Biochemist: The target is a phosphatase from Pseudoalteromonas, with this sequence: MEHFCDLTAYHGVIFDMDGTLVDSDIALAKAIAPWCKMHDLDLDMVLSEGRGIRFEDFISRFVPHLDIHKEVKSLEGSEAVFADNVCEVAGANTFIRHLNQLQLPWVLATSADRENAVNRMQNSDLPVPSTMVTAEDVQRGKPDPEPFVIAASKLGVSSSACLVFEDSDAGVKGALAAGCDVVVVGSFCQLAHPNIVARVSDYNAWNEVLSAKVNTCKN

The starting binder is a nanobody, numbered sequentially along its chain: QLQLVESGGGLVQPGGSLRLSCEASGFTFSDAPMYWYRQAPGKQRELVAFISPGGSTYYADSVKGRFTISRDNAKNTVYLQMNSLRPEDTAIYYCVTGLGRYGRGNEYWGKGTPVTVSS

In silico complex, binder last:
Amino acid sequence: MEHFCDLTAYHGVIFDMDGTLVDSDIALAKAIAPWCKMHDLDLDMVLSEGRGIRFEDFISRFVPHLDIHKEVKSLEGSEAVFADNVCEVAGANTFIRHLNQLQLPWVLATSADRENAVNRMQNSDLPVPSTMVTAEDVQRGKPDPEPFVIAASKLGVSSSACLVFEDSDAGVKGALAAGCDVVVVGSFCQLAHPNIVARVSDYNAWNEVLSAKVNTCKN
Amino acid sequence: QLQLVESGGGLVQPGGSLRLSCEASGFTFSDAPMYWYRQAPGKQRELVAFISPGGSTYYADSVKGRFTISRDNAKNTVYLQMNSLRPEDTAIYYCVTGLGRYGRGNEYWGKGTPVTVSS
Repeated sequence: MEHFCDLTAYHGVIFDMDGTLVDSDIALAKAIAPWCKMHDLDLDMVLSEGRGIRFEDFISRFVPHLDIHKEVKSLEGSEAVFADNVCEVAGANTFIRHLNQLQLPWVLATSADRENAVNRMQNSDLPVPSTMVTAEDVQRGKPDPEPFVIAASKLGVSSSACLVFEDSDAGVKGALAAGCDVVVVGSFCQLAHPNIVARVSDYNAWNEVLSAKVNTCKN
Repeated sequence: QLQLVESGGGLVQPGGSLRLSCEASGFTFSDAPMYWYRQAPGKQRELVAFISPGGSTYYADSVKGRFTISRDNAKNTVYLQMNSLRPEDTAIYYCVTGLGRYGRGNEYWGKGTPVTVSS
């Protein structure tokens, strides 16, 4: 019953995008499949091992013989072709409205490039934040803590005062290393850690709890 | 009770070096991320450097290559080695940590140590 944390204990929220706010599994699979065929790579391996990390970091680690700049450009272009095959993770929009009502600032920290991040948020009917950390903004991507430290800095707080929503092993590891508390979204990440303060499949149950608080205050 | 005590600040000429120390108590230091912030007169606080419990570091662009953050878990101390100091580095330097756990995201700040870089 009680498996949510107190949002008002935090000074900021940092969201991952893919698998966390945006259900992009179909779009990413379609975008990446031709690239995997071209390079004789197993699609399921690329989708699982690449979850939450930048394309350049995946290529550098798993296929370092490829021209990273060329292949990243190709993959980002392919993502743009399938950009409208996305939707919100159930309840994400309503949850963001609750954060705004609580005056709890939030930003994105995504391994996607900026153009694809904006497109996926728009095509999921989610608000596009003016402040985000994207692939271009970091020297070291997830699982390095840098994306989350930069995101917290853009909120004007330390990363230890932030709650991170993440779906991937790389993202969860990066957020924990940055000193954040973490909510794991979905079932992909099975990591155990004391600072993983909740696990949710989506935002619907949490939204119901937050809505009930508003209704009782009217009495 | 959590305490963060900074030391090592002072007056230094441009191009000089200082080493700041922050001695921590009242929490499990080895599990905590540590930060150095600074605030110049009339300016907003800015993050200078970060070190994770595992030793991963981050530096602001303005100090990258000149400053080095490190930690000694046996002494519960975080350090900031500041080399090639410039007048623009003049500020009060604060040691910071946070102990987020189970729905509590609290920041803790030291009282600061002043650094003045002037000819």

Where does it sit?

Structural biologist: On a patch made mostly of helices and loops. Structures and effects alike come from comparing predicted interfaces, and nothing is measured. In the binder's CDR2, F50 rests against target P145, V149 and A178, and Y58 against target E146, V149 and I150. Binder Y35 in CDR1 hydrogen-bonds to target S159 and S160, and binder E107 in CDR3 to target S158.

Biochemist: Characterise the effect of R104L+G105P on binding.

Structural biologist: Unfavourable: predicted binding suffers, so the start remains our baseline. Both CDR3 residues originally graze target A9, and binder G105 also skims target Y10, H11, S160 and A161. The mutant cannot be placed reliably. Proline may forbid a backbone shape that glycine allows, though losing the arginine could also matter.

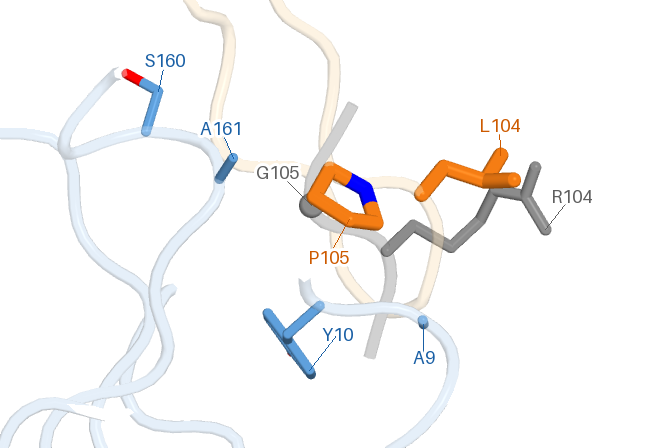
Binder R104L+G105P near target A9, Y10, S160 and A161, with old side chains gray, new ones orange and target residues blue. Dashes in these pictures mark polar contacts in a single prediction; only those that persist from model to model count as bonds in the text.

Biochemist: Is F50H+Y102F a stronger binder than the baseline, or a weaker one?

Structural biologist: A weaker one, in the prediction, with no dependable binding position. Histidine puts a polar ring where binder F50 meets nonpolar target P145, V149 and A178, probably a poorer match. Binder Y102, which loses its hydroxyl, only brushes target D181, P194 and V197 beforehand.

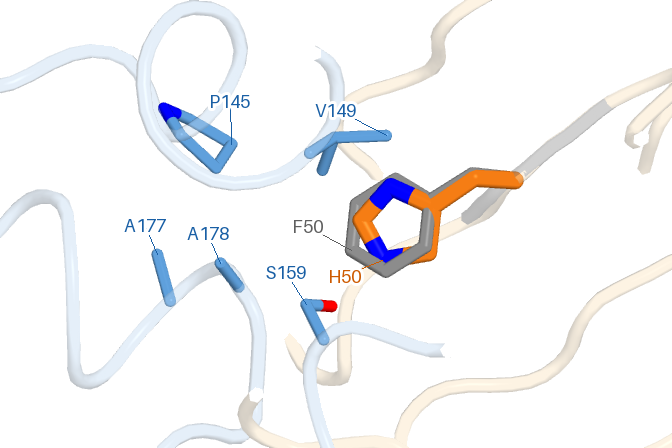
Binder F50H overlaid on the earlier pose, beside target P145, V149 and A178.

Biochemist: Does P53W+G98T cost us anything?

Structural biologist: Yes, computed binding drops. In the baseline, binder P53 in CDR2 lightly touches target A177, and binder G98 in CDR3 lightly touches target S160. Both mutations add bulk, perhaps more than fits, but the new arrangement is too uncertain to show a clash.

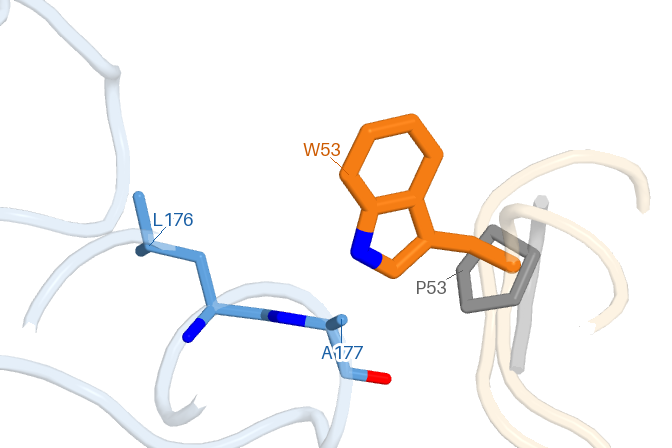
Binder P53W overlaid on the earlier pose, beside target L176 and A177.

Biochemist: How would you characterise G100R+R104G?

Structural biologist: Favourable: predicted binding improves, and this becomes the baseline. The pair effectively moves an arginine along CDR3. Binder G100 only grazes target S160, D181 and N195, whereas R100 settles against that asparagine. Binder G104 keeps a light touch on target A9 and also brushes Y10 and D181. Arginine's reach and glycine's flexibility may both help.

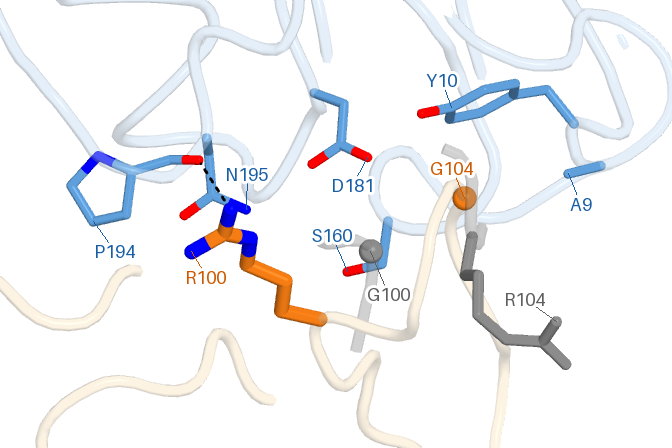
Binder G100R+R104G with target A9, Y10, D181 and N195.

Biochemist: Which describes R101T+G103L better, stronger or weaker?

Structural biologist: Much weaker, as modelled, and without a settled pose. In the baseline's CDR3, R101 has no lasting target contact, while G103 skims target D6, A9 and Y10. Leucine might crowd that surface, or the two branched side chains might reshape the loop.

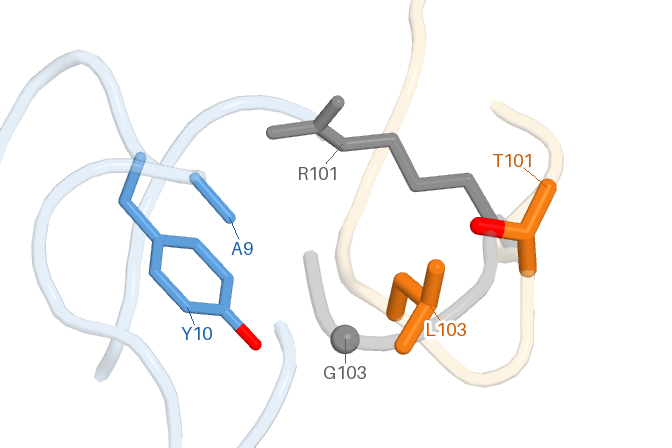
Binder R101T+G103L near target A9 and Y10.

Biochemist: Is there a cost to F50I+R101W?

Structural biologist: Yes, a large predicted loss, with no reliable placement. Isoleucine keeps binder position 50 hydrophobic, but may not cover target P145, V149 and A178 as the flat ring does. Tryptophan replaces a binder arginine that has no steady partner, yet its bulk could still disturb CDR3.

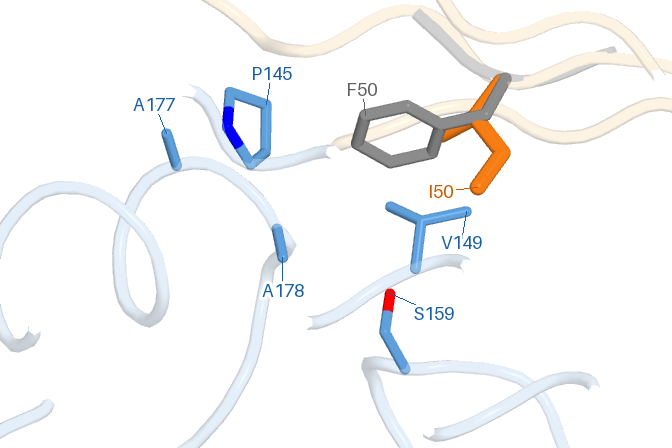
Binder F50I superimposed on the earlier pose, with target P145, V149 and A178.

Biochemist: What is the effect of F50Y+E107W?

Structural biologist: Very unfavourable: computed binding falls sharply, and the pose becomes uncertain. Tyrosine adds a hydroxyl at the nonpolar patch under binder F50. Tryptophan removes the carboxylate of binder E107, which hydrogen-bonds to the side chain and backbone of target S158 and lies against target A161. Either could be responsible.

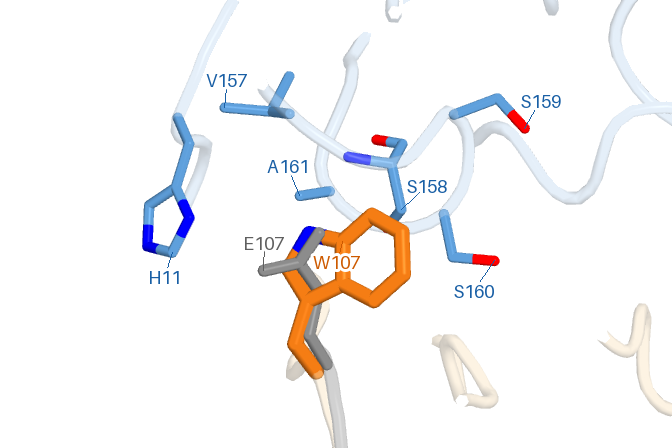
Binder E107W superimposed on the earlier pose, with target S158, S160 and A161.

Biochemist: Does T57E+G105Q come out stronger or weaker?

Structural biologist: Far weaker, by prediction. Binder T57 in CDR2 bonds to target R140 through its backbone, so a glutamate there is no guarantee of a salt bridge. Binder G105 lies close to target A9, Y10, S160 and A161, where glutamine may fit poorly. No trustworthy pose emerges to test either idea.

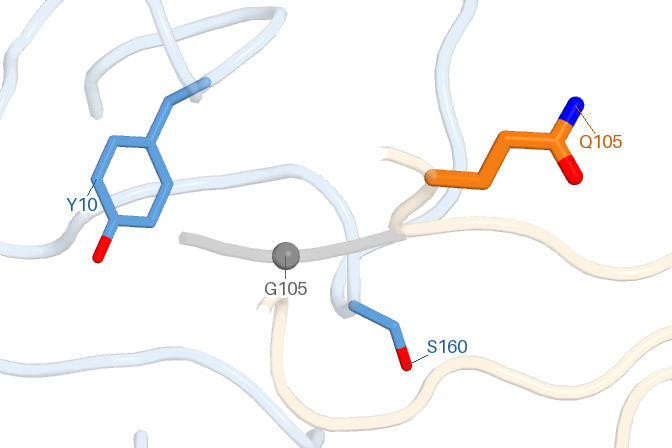
Binder G105Q laid onto the earlier pose, near target Y10 and S160.

Biochemist: Do we give up anything with P53A+R100G?

Structural biologist: Yes, much of the predicted binding, along with a definite pose. Glycine removes the binder side chain that rests on target N195, while alanine replaces a proline that only grazes target A177. The contacts point towards the arginine, though this pair cannot prove it.

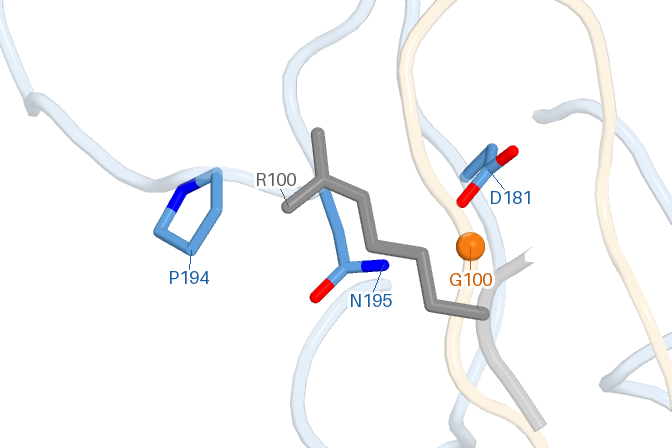
Binder R100G near target D181, P194 and N195.

Biochemist: Characterise R101G+G105Y for me.

Structural biologist: Unfavourable: modelled binding suffers despite new contacts. Binder Y105 now presses against target H11, S160 and A161 and hydrogen-bonds to that serine, while position 101 still has no steady partner. Binder Y37 gains a bond to target S158. However, binder R100 leaves target N195 for A9 and Y10, and binder E107 loses its packing against target S158 and its bond to that residue's backbone. The rearrangement seems to cost more than it adds.

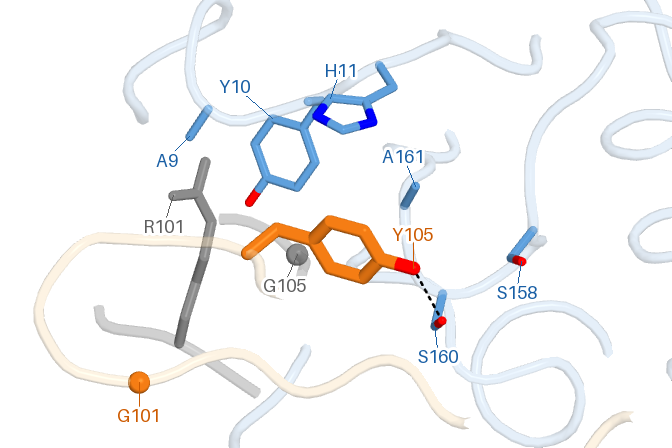
Binder R101G+G105Y with target H11, S158, S160 and A161.

Biochemist: Is L99D+N106Y a stronger binder or a weaker one?

Structural biologist: A stronger one, as predicted, and it is the new baseline. Direct contacts do not explain it: binder position 99 has no steady partner before or after, and position 106 still only brushes target S160. Elsewhere, the backbone of binder G104 gains a hydrogen bond to target D181, while binder E107 loses its packing against target S158. The mutations may act through the shape of CDR3.

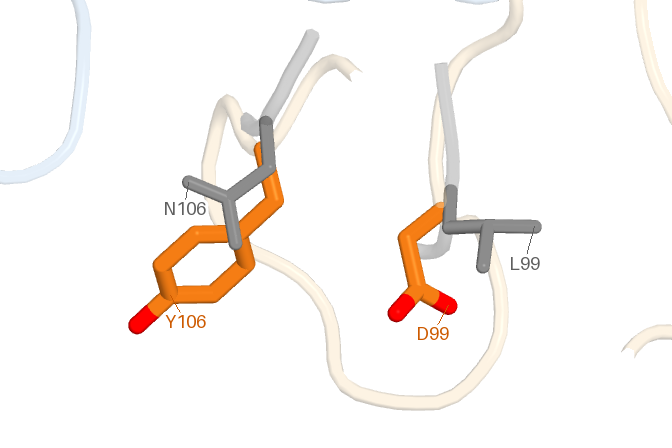
Binder L99D+N106Y, with no target residue close enough to be drawn.

Biochemist: Does A32S+G54E cost any binding?

Structural biologist: No cost; predicted binding holds about level, and the baseline stays as it is. Binder position 32 in CDR1 makes no lasting contact as either residue. Binder E54 in CDR2 gains only a glancing touch on target A177, whose methyl group offers a carboxylate little.

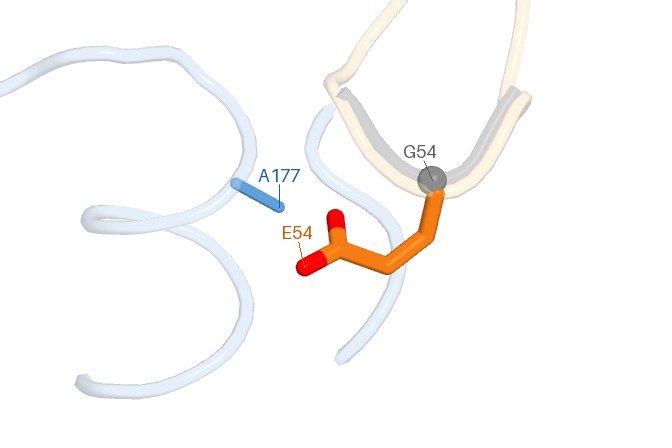
Binder G54E beside target A177.

Biochemist: How does F50M+Y58N affect binding?

Structural biologist: Very unfavourably, in the prediction, with no secure placement. Both CDR2 rings go at once: F50 from target P145, V149 and A178, and Y58 from target E146, V149 and I150. Flexible methionine and small, polar asparagine probably cannot replace that broad cover over the helix.

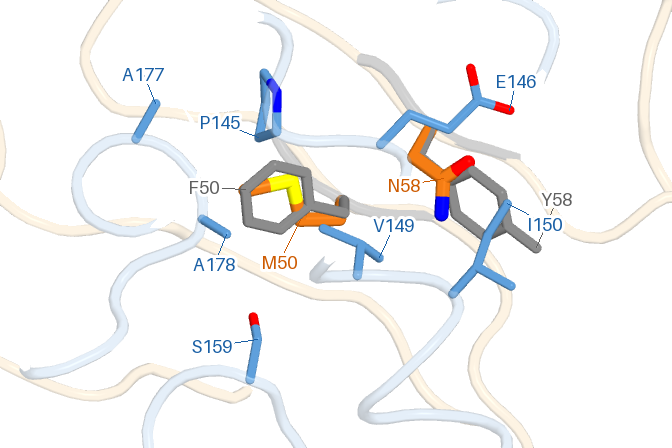
Binder F50M+Y58N overlaid on the earlier pose, with target P145, E146, V149, I150 and A178.

Biochemist: Stronger or weaker with S56Y+T97H?

Structural biologist: Much weaker, as computed. Binder S56 in CDR2 sits against target P145, and binder T97 in CDR3 just reaches target S160. Rings in place of these small residues may push the surfaces apart, though the mutant's position is unresolved.

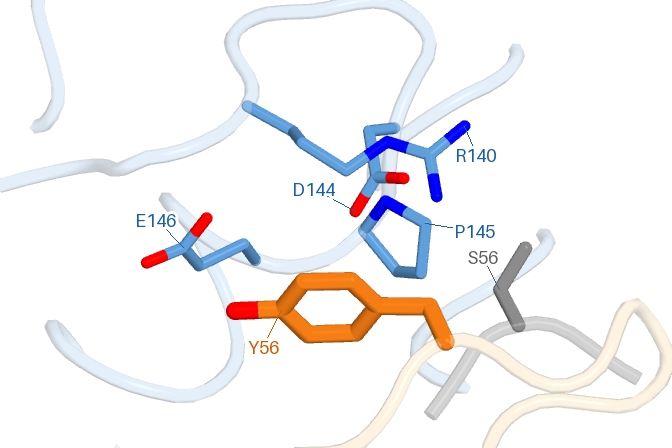
Binder S56Y near target R140, D144, P145 and E146.

Biochemist: Does R100G+E107Q carry a cost?

Structural biologist: Yes, a heavy loss of predicted binding, and no clear pose. In this baseline, binder R100 lies against target G179 and N195 and hydrogen-bonds to the latter; glycine has no such reach. Binder E107 bonds to target S158 and rests on A161. Glutamine can still hydrogen-bond, but its neutral amide may hold the serine less well.

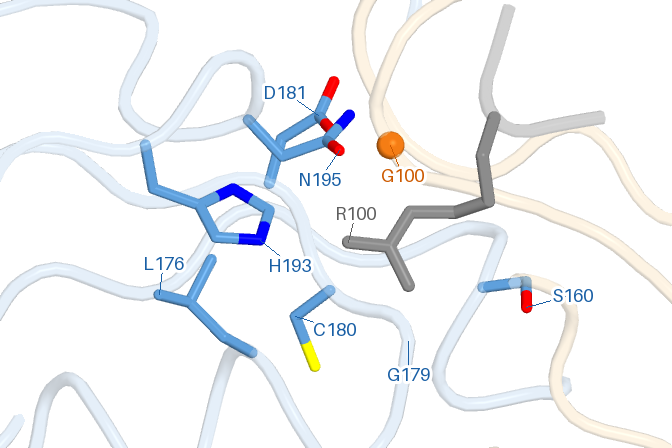
Binder R100G laid onto the earlier pose, with target G179, D181 and N195.

Biochemist: Describe the effect of F50Y+E107A.

Structural biologist: Strongly unfavourable for modelled binding, with no reliable placement. Alanine cannot make binder E107's hydrogen bond to target S158, and tyrosine again brings a hydroxyl towards target P145, V149 and A178. Both designs with F50Y also change E107, so the hydroxyl's own effect is unknown.

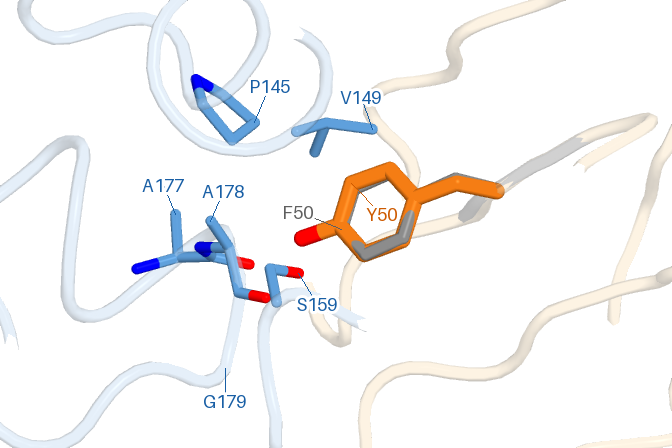
Binder F50Y superimposed on the earlier pose, with target P145, V149 and A178.

Biochemist: Is P53A+G54E stronger or weaker than the baseline?

Structural biologist: Stronger, by prediction, and it becomes the baseline. Binder A53 gives up proline's faint contact with target A177, and binder E54 picks one up, which hardly explains the gain. Since G54E changes little alongside A32S, replacing the proline may let CDR2 settle better, alone or together with the glutamate. It also suggests that R100G drives the earlier loss with P53A+R100G.

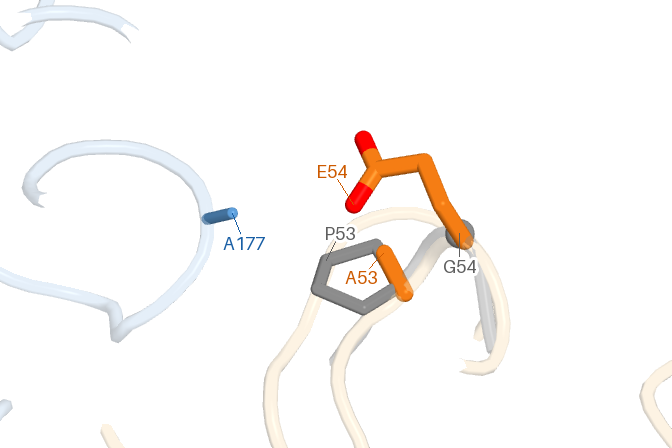
Binder P53A+G54E beside target A177.

Biochemist: Does Y58F+E107R cost us anything?

Structural biologist: Yes, predicted binding drops steeply, and the pose is uncertain. Phenylalanine keeps the binder ring that covers target E146, V149 and I150, losing only the hydroxyl. Arginine reverses the charge and lengthens the side chain that bonds to target S158. That seems the likelier cause, but neither mutation is isolated.

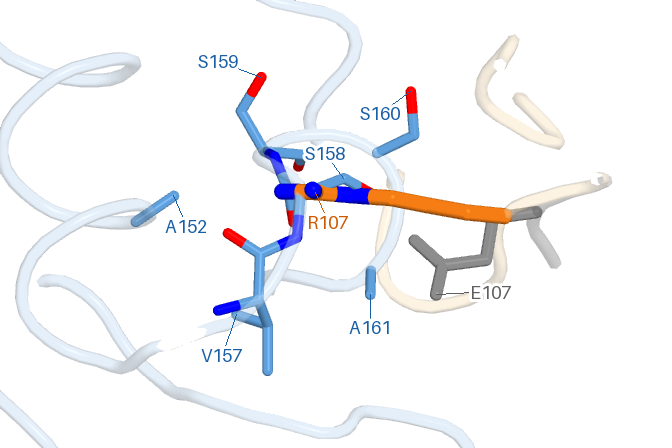
Binder E107R overlaid on the earlier pose, with target V157, S158 and A161.

Biochemist: Which design is best overall?

Structural biologist: The one carrying P53A+G54E+L99D+G100R+R104G+N106Y. It is predicted to bind far better than the start, with a confidently modelled interface. Its sequence is: QLQLVESGGGLVQPGGSLRLSCEASGFTFSDAPMYWYRQAPGKQRELVAFISAEGSTYYADSVKGRFTISRDNAKNTVYLQMNSLRPEDTAIYYCVTGDRRYGGGYEYWGKGTPVTVSS

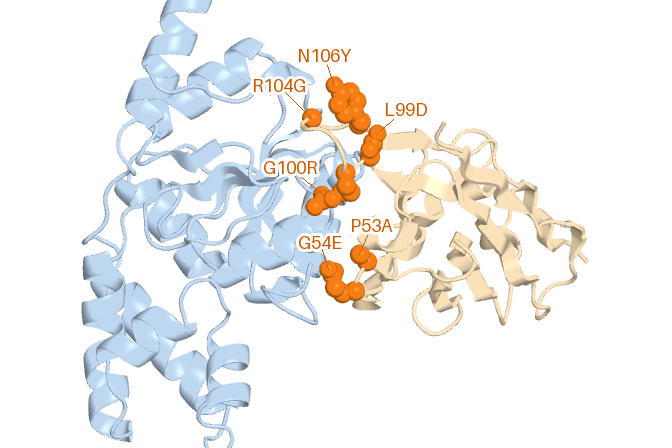
The whole final complex, with the target pale blue, the binder pale orange and side chains that differ from the start as orange spheres.

Biochemist: So what does this target want from a binder?

Structural biologist: The predictions favour aromatic rings at binder F50 and Y58, over the largely nonpolar surface around target V149. For the target's serines, S158 to S160, they favour hydrogen-bonding partners at binder Y35 and E107, with framework Y37 packed alongside. They also favour a long hydrogen-bond donor at binder position 100, where the final arginine bonds to target N195 and the backbone of L176, G179 and C180.

Small residues appear to suit the close approaches. Binder S56 rests on target P145, and the backbone of binder T57 bonds to target R140. In CDR3, the backbone of G104 bonds to target Y10 and D181, and that of G105 to target A9. Gains can also come at binder positions with little direct contact, as with A53 plus E54 and D99 plus Y106.

The predictions argue against replacing binder F50, Y58, R100 or E107, or adding bulk at S56, G103 or G105. Every design changes two residues together, so each of these preferences remains an inference.